The starting design was a 69-residue minibinder that laid two helices against Protein NO VEIN C-terminal domain-containing protein.

Target sequence: MPKLVGVVRAVAGDEMVSDKEIERIGMEVAMAYERMHGRAPEDVSALNLGYDIRSKGDGEVRYIEVKARATTGDVALTPNEWFKAKRFKEQYWLYIVENAAINPKLYIINNPAEKLEVIEKVESVRFIVPVNKWKWKGRVEKV

Starting binder: QKMTKPQKMRGLINAARFAFGEFGRAIERVLRDGSLSGRERRRAIRSILRRARVAAVFLAQQLREILRQ

The two are predicted to dock like this:
């Protein structure tokens, strides 16, 4: 069963990479991207604001939610995240990092609440964004 | 409306200095933490080095993109 490319997909080099580490890598990639573009990102993820990064520069503010995947797949927004996406509109950004532990690819989606359709999941209120929808609505940032 | 190539290069340098500075400080904190066992210390260092490798991969690809423009 390395069918997923199974072992390769689950293992970055010699070790298993935890979900927490994938998330941290996603944040680090997003923060680096913001600094590259002359903005001053601040990690506010511990504050439960409905986004992970507040990034200021060049007369704009970006409220950025970061979702990271070891490979790829659907991403989930909490009710608070979805609500903030609807509230902040063009100032709200969804950053998705695929293949985070090996060769990160960054996708950015501005105003996801207007651009993406979501699937509400009954077990908890989450707003699922299928990969076949977000890939065509965002732009690709090459790595 | 878009950043110039020199501006992108300066941004890349700034992002790199910040990221690798943070990794260096993280290693220093692990080395100074007297509460860690040897196993815990090795695990923490490996994690930091993995993150540094990924940051290097990401920034190198951004550099290649700038140079293609």
């Amino acid at each position: 069963m390395p069918k997923l490319v199974g072992v390769v997909r689950a293992v970055a080099g010699d070790e298993m990479v935890s979900d927490k580490e994938i998330e941290r890598i996603g944040m680090e990639v997003a923060m680096a991207y913001e600094r590259m573009h002359g903005r001053a990102p601040e990690d506010v993820s511990a504050l439960n604001l409905g986004y992970d990064i507040r990034s200021k520069g060049d007369g704009e503010v970006r409220y950025i939610e970061v979702k990271a995947r070891a490979t790829t797949g659907d991403v989930a927004l909490t009710p608070n995240e979805w609500f903030k996406a609807k509230r902040f509109k063009e100032q709200y950004w969804l950053y998705i990092v695929e293949n985070a532990a090996i060769n990160p690819k960054l996708y950015i989606i501005n105003n996801p609440a207007e651009k993406l359709e979501v699937i509400e999941k009954v077990e908890s209120v989450r707003f699922i964004v299928p990969v076949n929808k977000w890939k065509w609505k965002g732009r690709v940032e090459k790595v | 409306q878009k950043m110039t190539k020199p501006q992108k290069m300066r941004g890349l340098i700034n992002a790199a200095r910040f990221a690798f500075g943070e990794f260096g400080r993280a290693i220093e904190r692990v080395l100074r933490d007297g509460s860690l066992s040897g196993r815990e210390r090795r695990r923490a260092i490996r994690s930091i080095l993995r993150r540094a490798r990924v940051a290097a991969v990401f920034l190198a690809q951004q550099l290649r993109e700038i140079l293609r423009q």

Binder helix 2 ran along the target helix spanning E21 to H37 and reached the target loop around N103. Helix 1 met target E28, A32, R35 and M36. Every structure here was modeled, and every outcome is a prediction computed from the modeled interface rather than a measurement. Each mutant was made from and compared with the best design so far, called the parent.

## Mutant 1: R51N, R68W

R51N and R68W, both in helix 2, gave a large predicted loss. R51 had formed a salt bridge with target E28, which neutral asparagine cannot do, while R68 had sat near the like-charged target K142. The mutant could not be placed reliably, so blaming the missing bridge is only an inference.

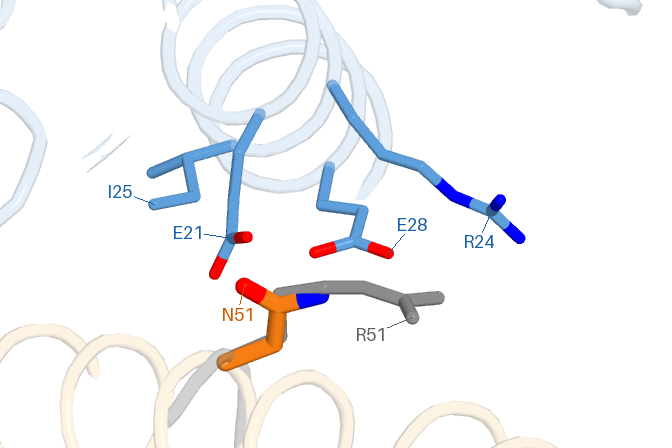
R51N overlaid on the parent's pose near target R24 and E28, with the old side chain gray, the new one orange and target residues blue. Throughout, dashed lines are the polar contacts of just the one model drawn; the text counts only contacts that most of the models share.

## Mutant 2: G11I, Q61W

Predicted affinity was far lower with G11I in helix 1 and Q61W in helix 2. G11 had grazed target R35 and M36, and Q61 had hydrogen-bonded to target N103 and the V143 backbone. Added bulk may have crowded either site, though the new arrangement was uncertain.

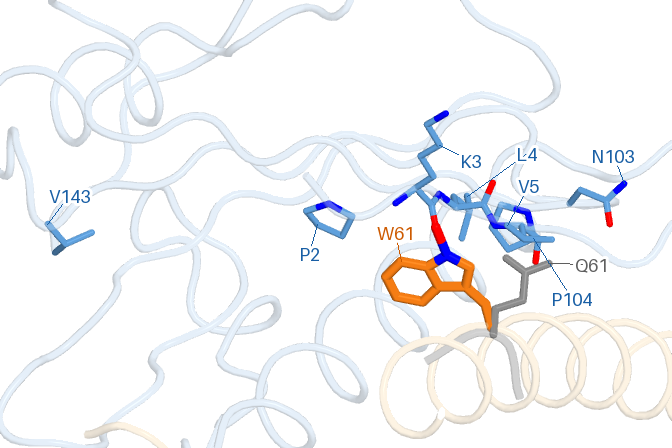
Q61W beside target N103, P104 and V143.

## Mutant 3: R50M, V54Y

The helix 2 replacements R50M and V54Y were expected to hurt badly. Methionine could not keep R50's salt bridge to target E21, and tyrosine may have been too large for valine's niche among target I25, A101 and P104. No dependable complex emerged to confirm either idea.

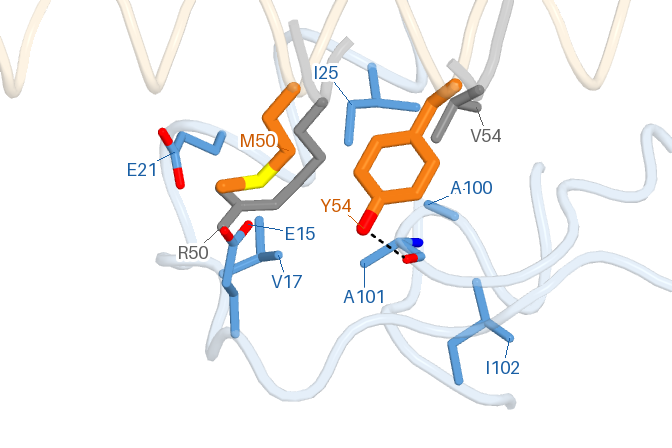
V54Y and R50M near target E21, I25 and A101.

## Mutant 4: A15G, Q61F, R68M

Together, A15G, Q61F and R68M were expected to reduce affinity sharply. In helix 1, A15 had rested against target A32 and M36; glycine removes that methyl group and tends to loosen helices. Phenylalanine also lacks Q61's hydrogen-bonding amide. The mutant's own contacts remained unresolved.

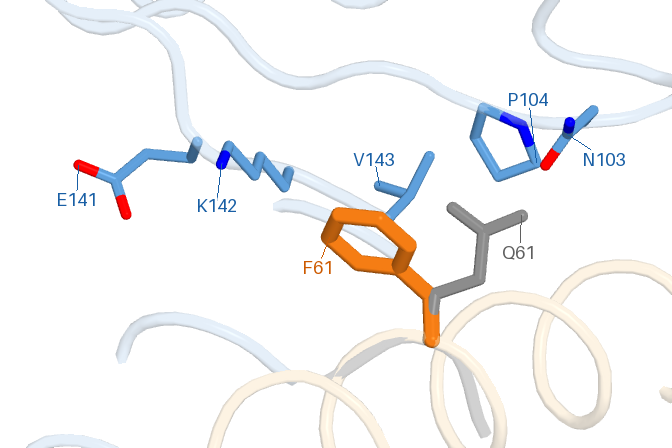
Q61F superimposed on the parent's pose, near target N103 and V143.

## Mutant 5: Q1D, L59F

Q1D at the N-terminus and L59F in helix 2 brought a predicted gain, and this mutant became the parent. Leucine had touched target M36, whereas the larger ring also reached target A32, which binder A15 stopped touching. Position 1 made no lasting contact in either form. Broader hydrophobic coverage was therefore a plausible cause, although L59F was not tested alone.

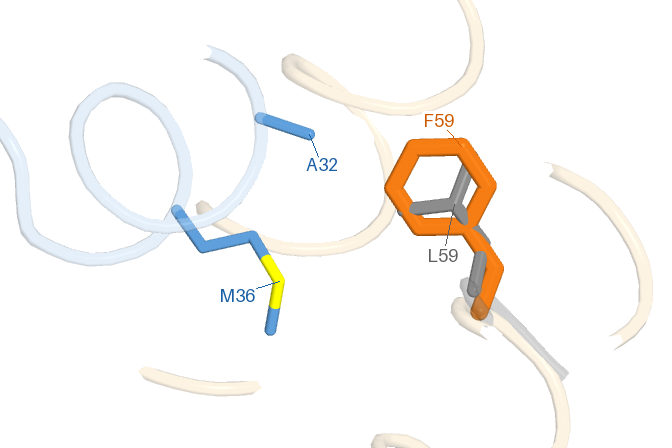
L59F beside target A32 and M36.

## Mutant 6: M3N, Q62E

With M3N and Q62E, predicted affinity was lower. In the binder's N-terminal loop, M3 had leaned on target H37, a contact the shorter asparagine lost. On helix 2, E62 still touched target M36, but a charge may have suited that nonpolar neighbor poorly.

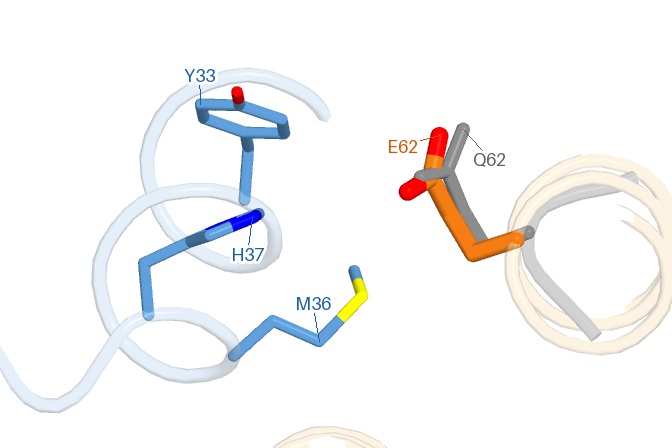
Q62E near target Y33, M36 and H37.

## Mutant 7: F18H, F58W

F18H in helix 1 and F58W in helix 2 were expected to enhance affinity, and both were carried forward. Histidine stayed against target R35 and added a hydrogen bond to it. Tryptophan kept target V29 and Y33, gave up L106, and reached A32, M36 and P104. Nearby, binder A15 regained target A32, while V57 left target P104 and F59 left target M36. The new bond, the broader ring or both could have been responsible.

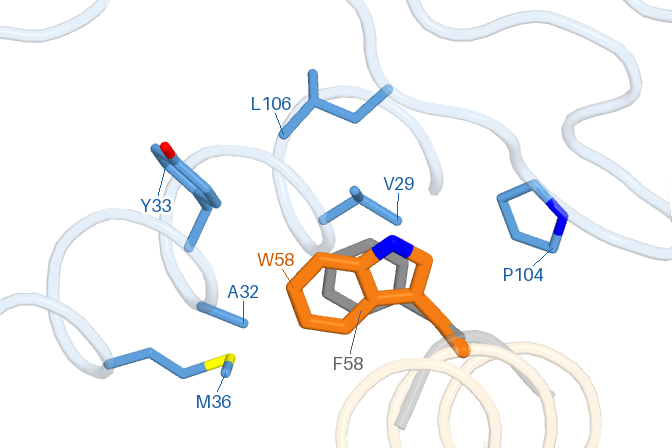
F58W among target V29, A32, Y33, M36 and P104.

## Mutant 8: R46K, V54N, R68Y

A large predicted loss followed R46K, V54N and R68Y in helix 2. R46 had only brushed target D14, and R68 had no stable partner. Suspicion thus fell on putting polar asparagine in V54's nonpolar niche, but the modeled placement was too uncertain to check this.

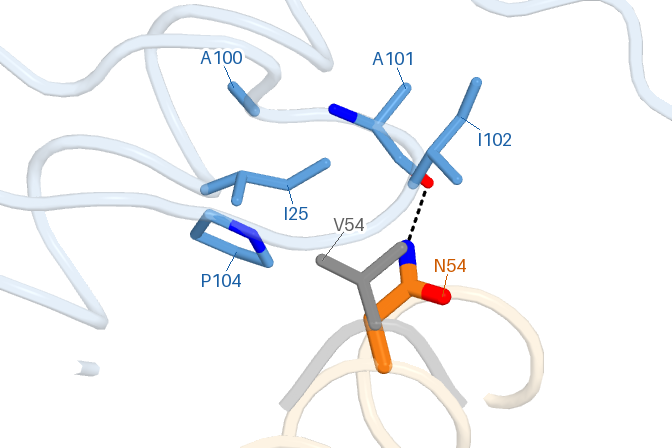
V54N near target I25, A101 and P104.

## Mutant 9: F23M, F59L, Q61M

F23M, the reversion F59L and Q61M were expected to hurt greatly. In the parent, F23 on helix 1 had lain against target E28, F59 had met target A32, and Q61 had hydrogen-bonded to target N103 and the P104 backbone. Losing either ring or the amide could have mattered; no trustworthy structure distinguished them.

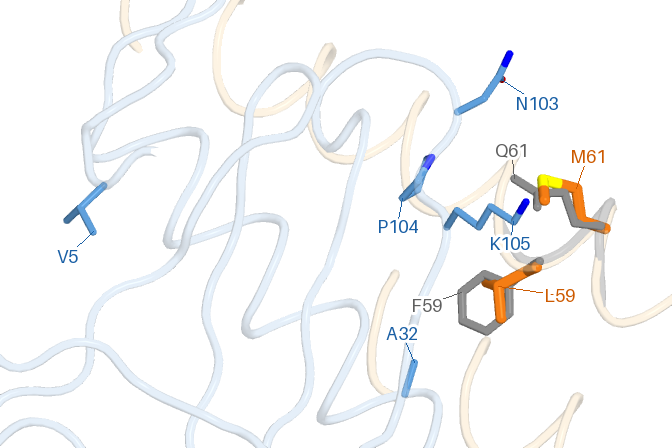
Q61M and F59L with target A32, N103 and P104.

## Mutant 10: M3R, I13R, A55L

Predicted affinity was far higher with M3R, I13R and A55L, which all passed into the new parent. R3 kept methionine's contact with target H37 and added hydrogen bonds to it and to the target M36 backbone. On helix 2, leucine reached target E28 and V29, apparently filling space that alanine had left open. Binder Q61 also gained a hydrogen bond to target K105. Position 13 in helix 1 had no steady partner before or after, so positions 3 and 55 were the likelier contributors.

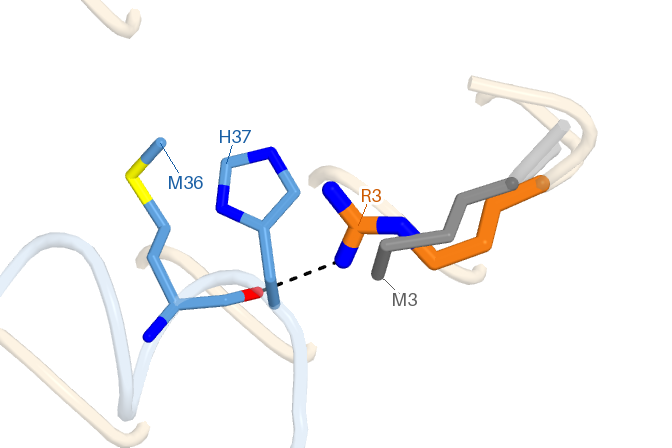
M3R beside target M36 and H37.

## Mutant 11: F23D, V57M

F23D and V57M produced a steep predicted loss. Aspartate put a negative charge beside target E28, where the ring had rested, suggesting repulsion as well as lost packing. On helix 2, M57 touched target N103 as valine had. A new salt bridge from binder R51 to target E21 evidently did not compensate.

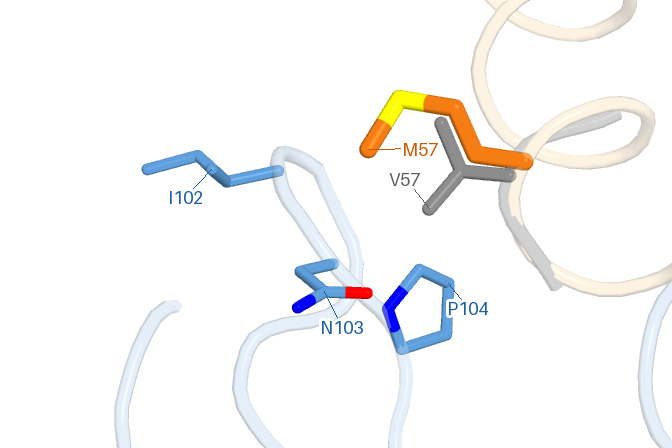
V57M near target I102, N103 and P104.

## Mutant 12: R3Y, L12G, L55H

R3Y, L12G and L55H were expected to reduce affinity substantially. Y3 hydrogen-bonded to target D58 and the H37 backbone in place of arginine's bonds. G12 in helix 1 scarcely reached target M36, which leucine had covered, and H55 lost target V29. Among other shifts, binder Q61 lost its bond to target K105. Thinner hydrophobic packing probably contributed.

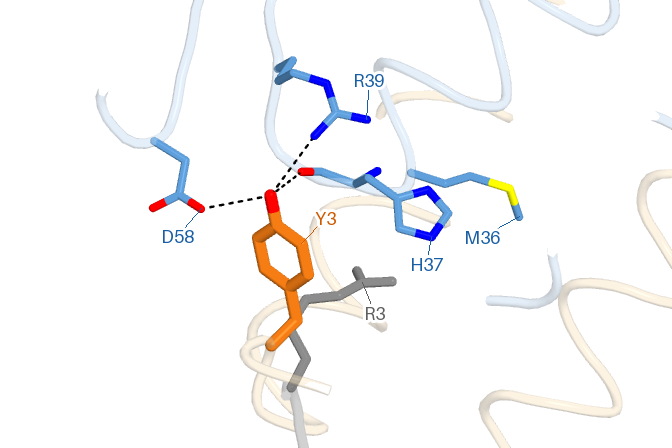
R3Y with target M36, H37 and D58.

## Mutant 13: V54A, L55M

V54A and L55M left predicted affinity about unchanged, and the parent was retained. A54 touched target I25 and A101 instead of A101 and P104, while binder V57 picked up P104. M55 preserved leucine's contacts with target E28 and V29. Both sites seemed tolerant of modest nonpolar replacements, at least in combination.

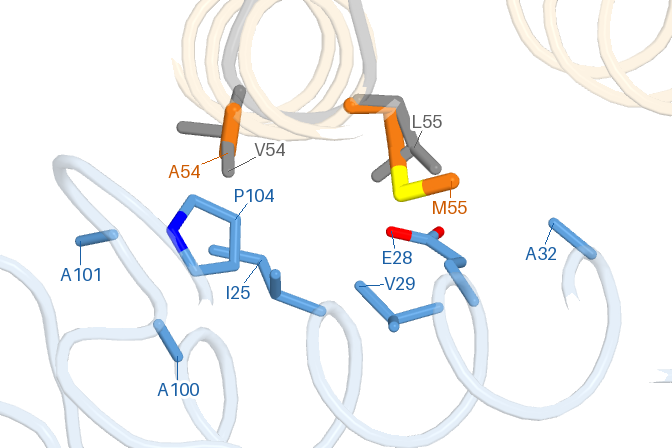
V54A and L55M near target I25, E28, V29 and A101.

## Mutant 14: A15L, S47P, R50H

Predicted affinity was much lower after A15L, S47P and R50H. A15 had fitted against target A32, R35 and M36, perhaps leaving no room for leucine. S47 and R50 had held target E21 by a hydrogen bond and a salt bridge; proline can distort a helix, and histidine is mostly uncharged. Without a reliable complex, these explanations stayed tentative.

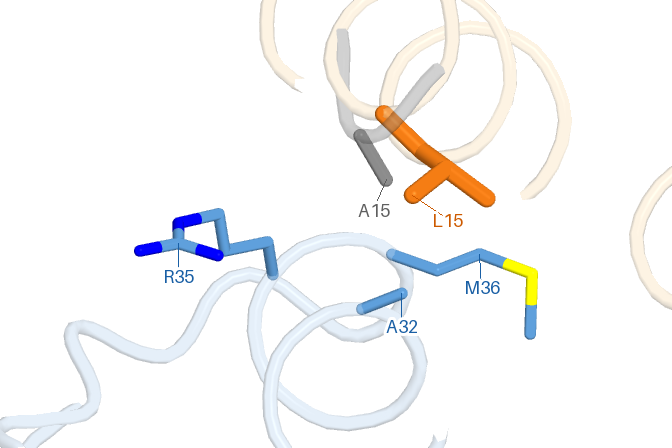
A15L beside target A32, R35 and M36.

## Mutant 15: R50W, R51K, Q62Y

The combination of R50W, R51K and Q62Y was expected to hurt considerably. W50 spread over target V17, E21, I25 and A101 but forfeited the E21 salt bridge. K51, though still positive, no longer bridged to target E28, and Y62 simply remained against target M36. Binder L12 and L55 also lost target M36 and V29, respectively. Extra aromatic surface apparently could not offset these losses.

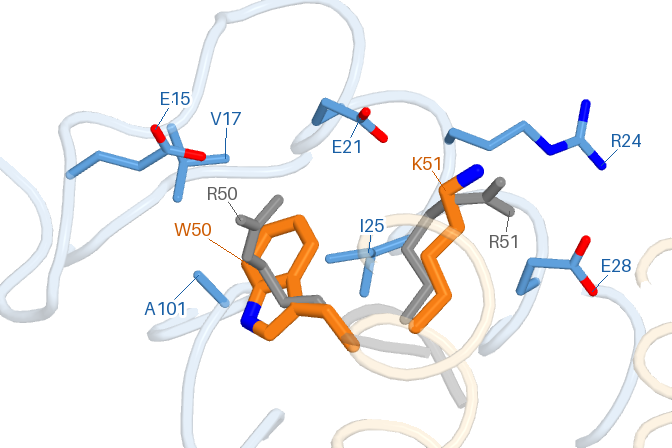
R51K and R50W near target E21, R24, I25 and E28.

## Mutant 16: R3E, L55F

R3E with L55F gave a large predicted loss. E3 still hydrogen-bonded to target H37 but not to the M36 backbone, consistent with glutamate's inability to donate to a carbonyl. F55 met target A32 instead of E28 and V29, possibly displacing binder F59, which lost that contact. Q61's bond to target K105 disappeared too.

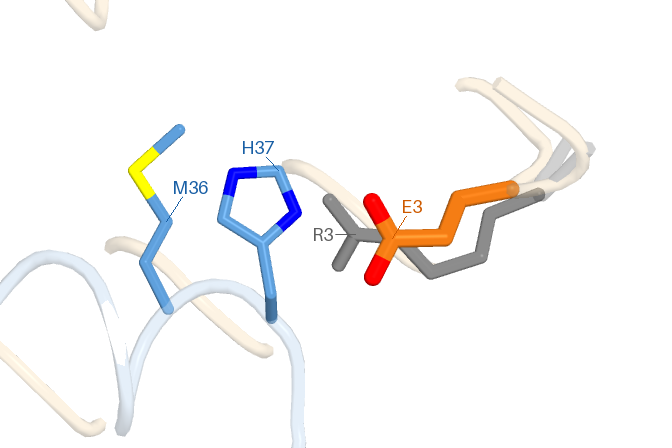
R3E beside target M36 and H37.

## Mutant 17: H18D, R51D, V57S

H18D, R51D and V57S were expected to reduce affinity severely. H18 had hydrogen-bonded to target R35, and V57 had touched target N103. R51 had lain by target E21 and E28, so reversing its charge probably introduced repulsion, although the mutant's position could not be established.

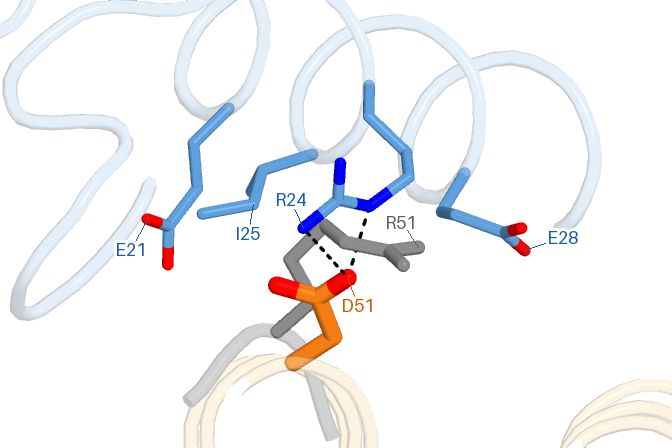
R51D among target E21, R24, I25 and E28.

## The resulting design

Mutant 10 was the best overall, with far higher predicted affinity than the start and a confidently modeled interface. It carried Q1D, M3R, I13R, F18H, A55L, F58W and L59F.

Final binder: DKRTKPQKMRGLRNAARHAFGEFGRAIERVLRDGSLSGRERRRAIRSILRRARVLAVWFAQQLREILRQ

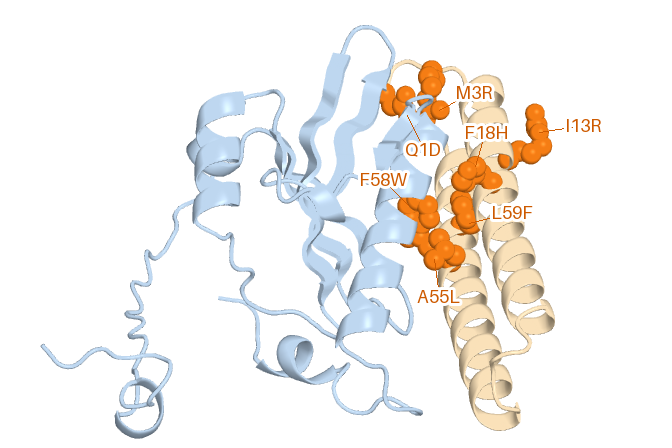
The final complex, with the target pale blue, the binder pale orange and side chains that differ from the start as orange spheres.

The predictions favored a nonpolar center over target V29, A32, Y33 and M36: aromatic rings at binder positions 58 and 59, leucine or methionine at 55, leucine at 12 and alanine at 15. Beside it, a small nonpolar residue at 54 suited the site at target A101.

Around that center, they favored polar partners: binder R3 for target H37 and the M36 backbone, H18 for target R35, S47 and R50 for target E21, R51 for target E28, and Q61 for target N103 to K105.

Because replacements always came in groups, these preferences are inferences. With that limit, the predictions argued against acidic residues at binder positions 3, 23 and 51, glycine at 12 or 15, bulky or polar residues at 54, and trading the polar bonds at 50 and 61 for hydrophobic bulk.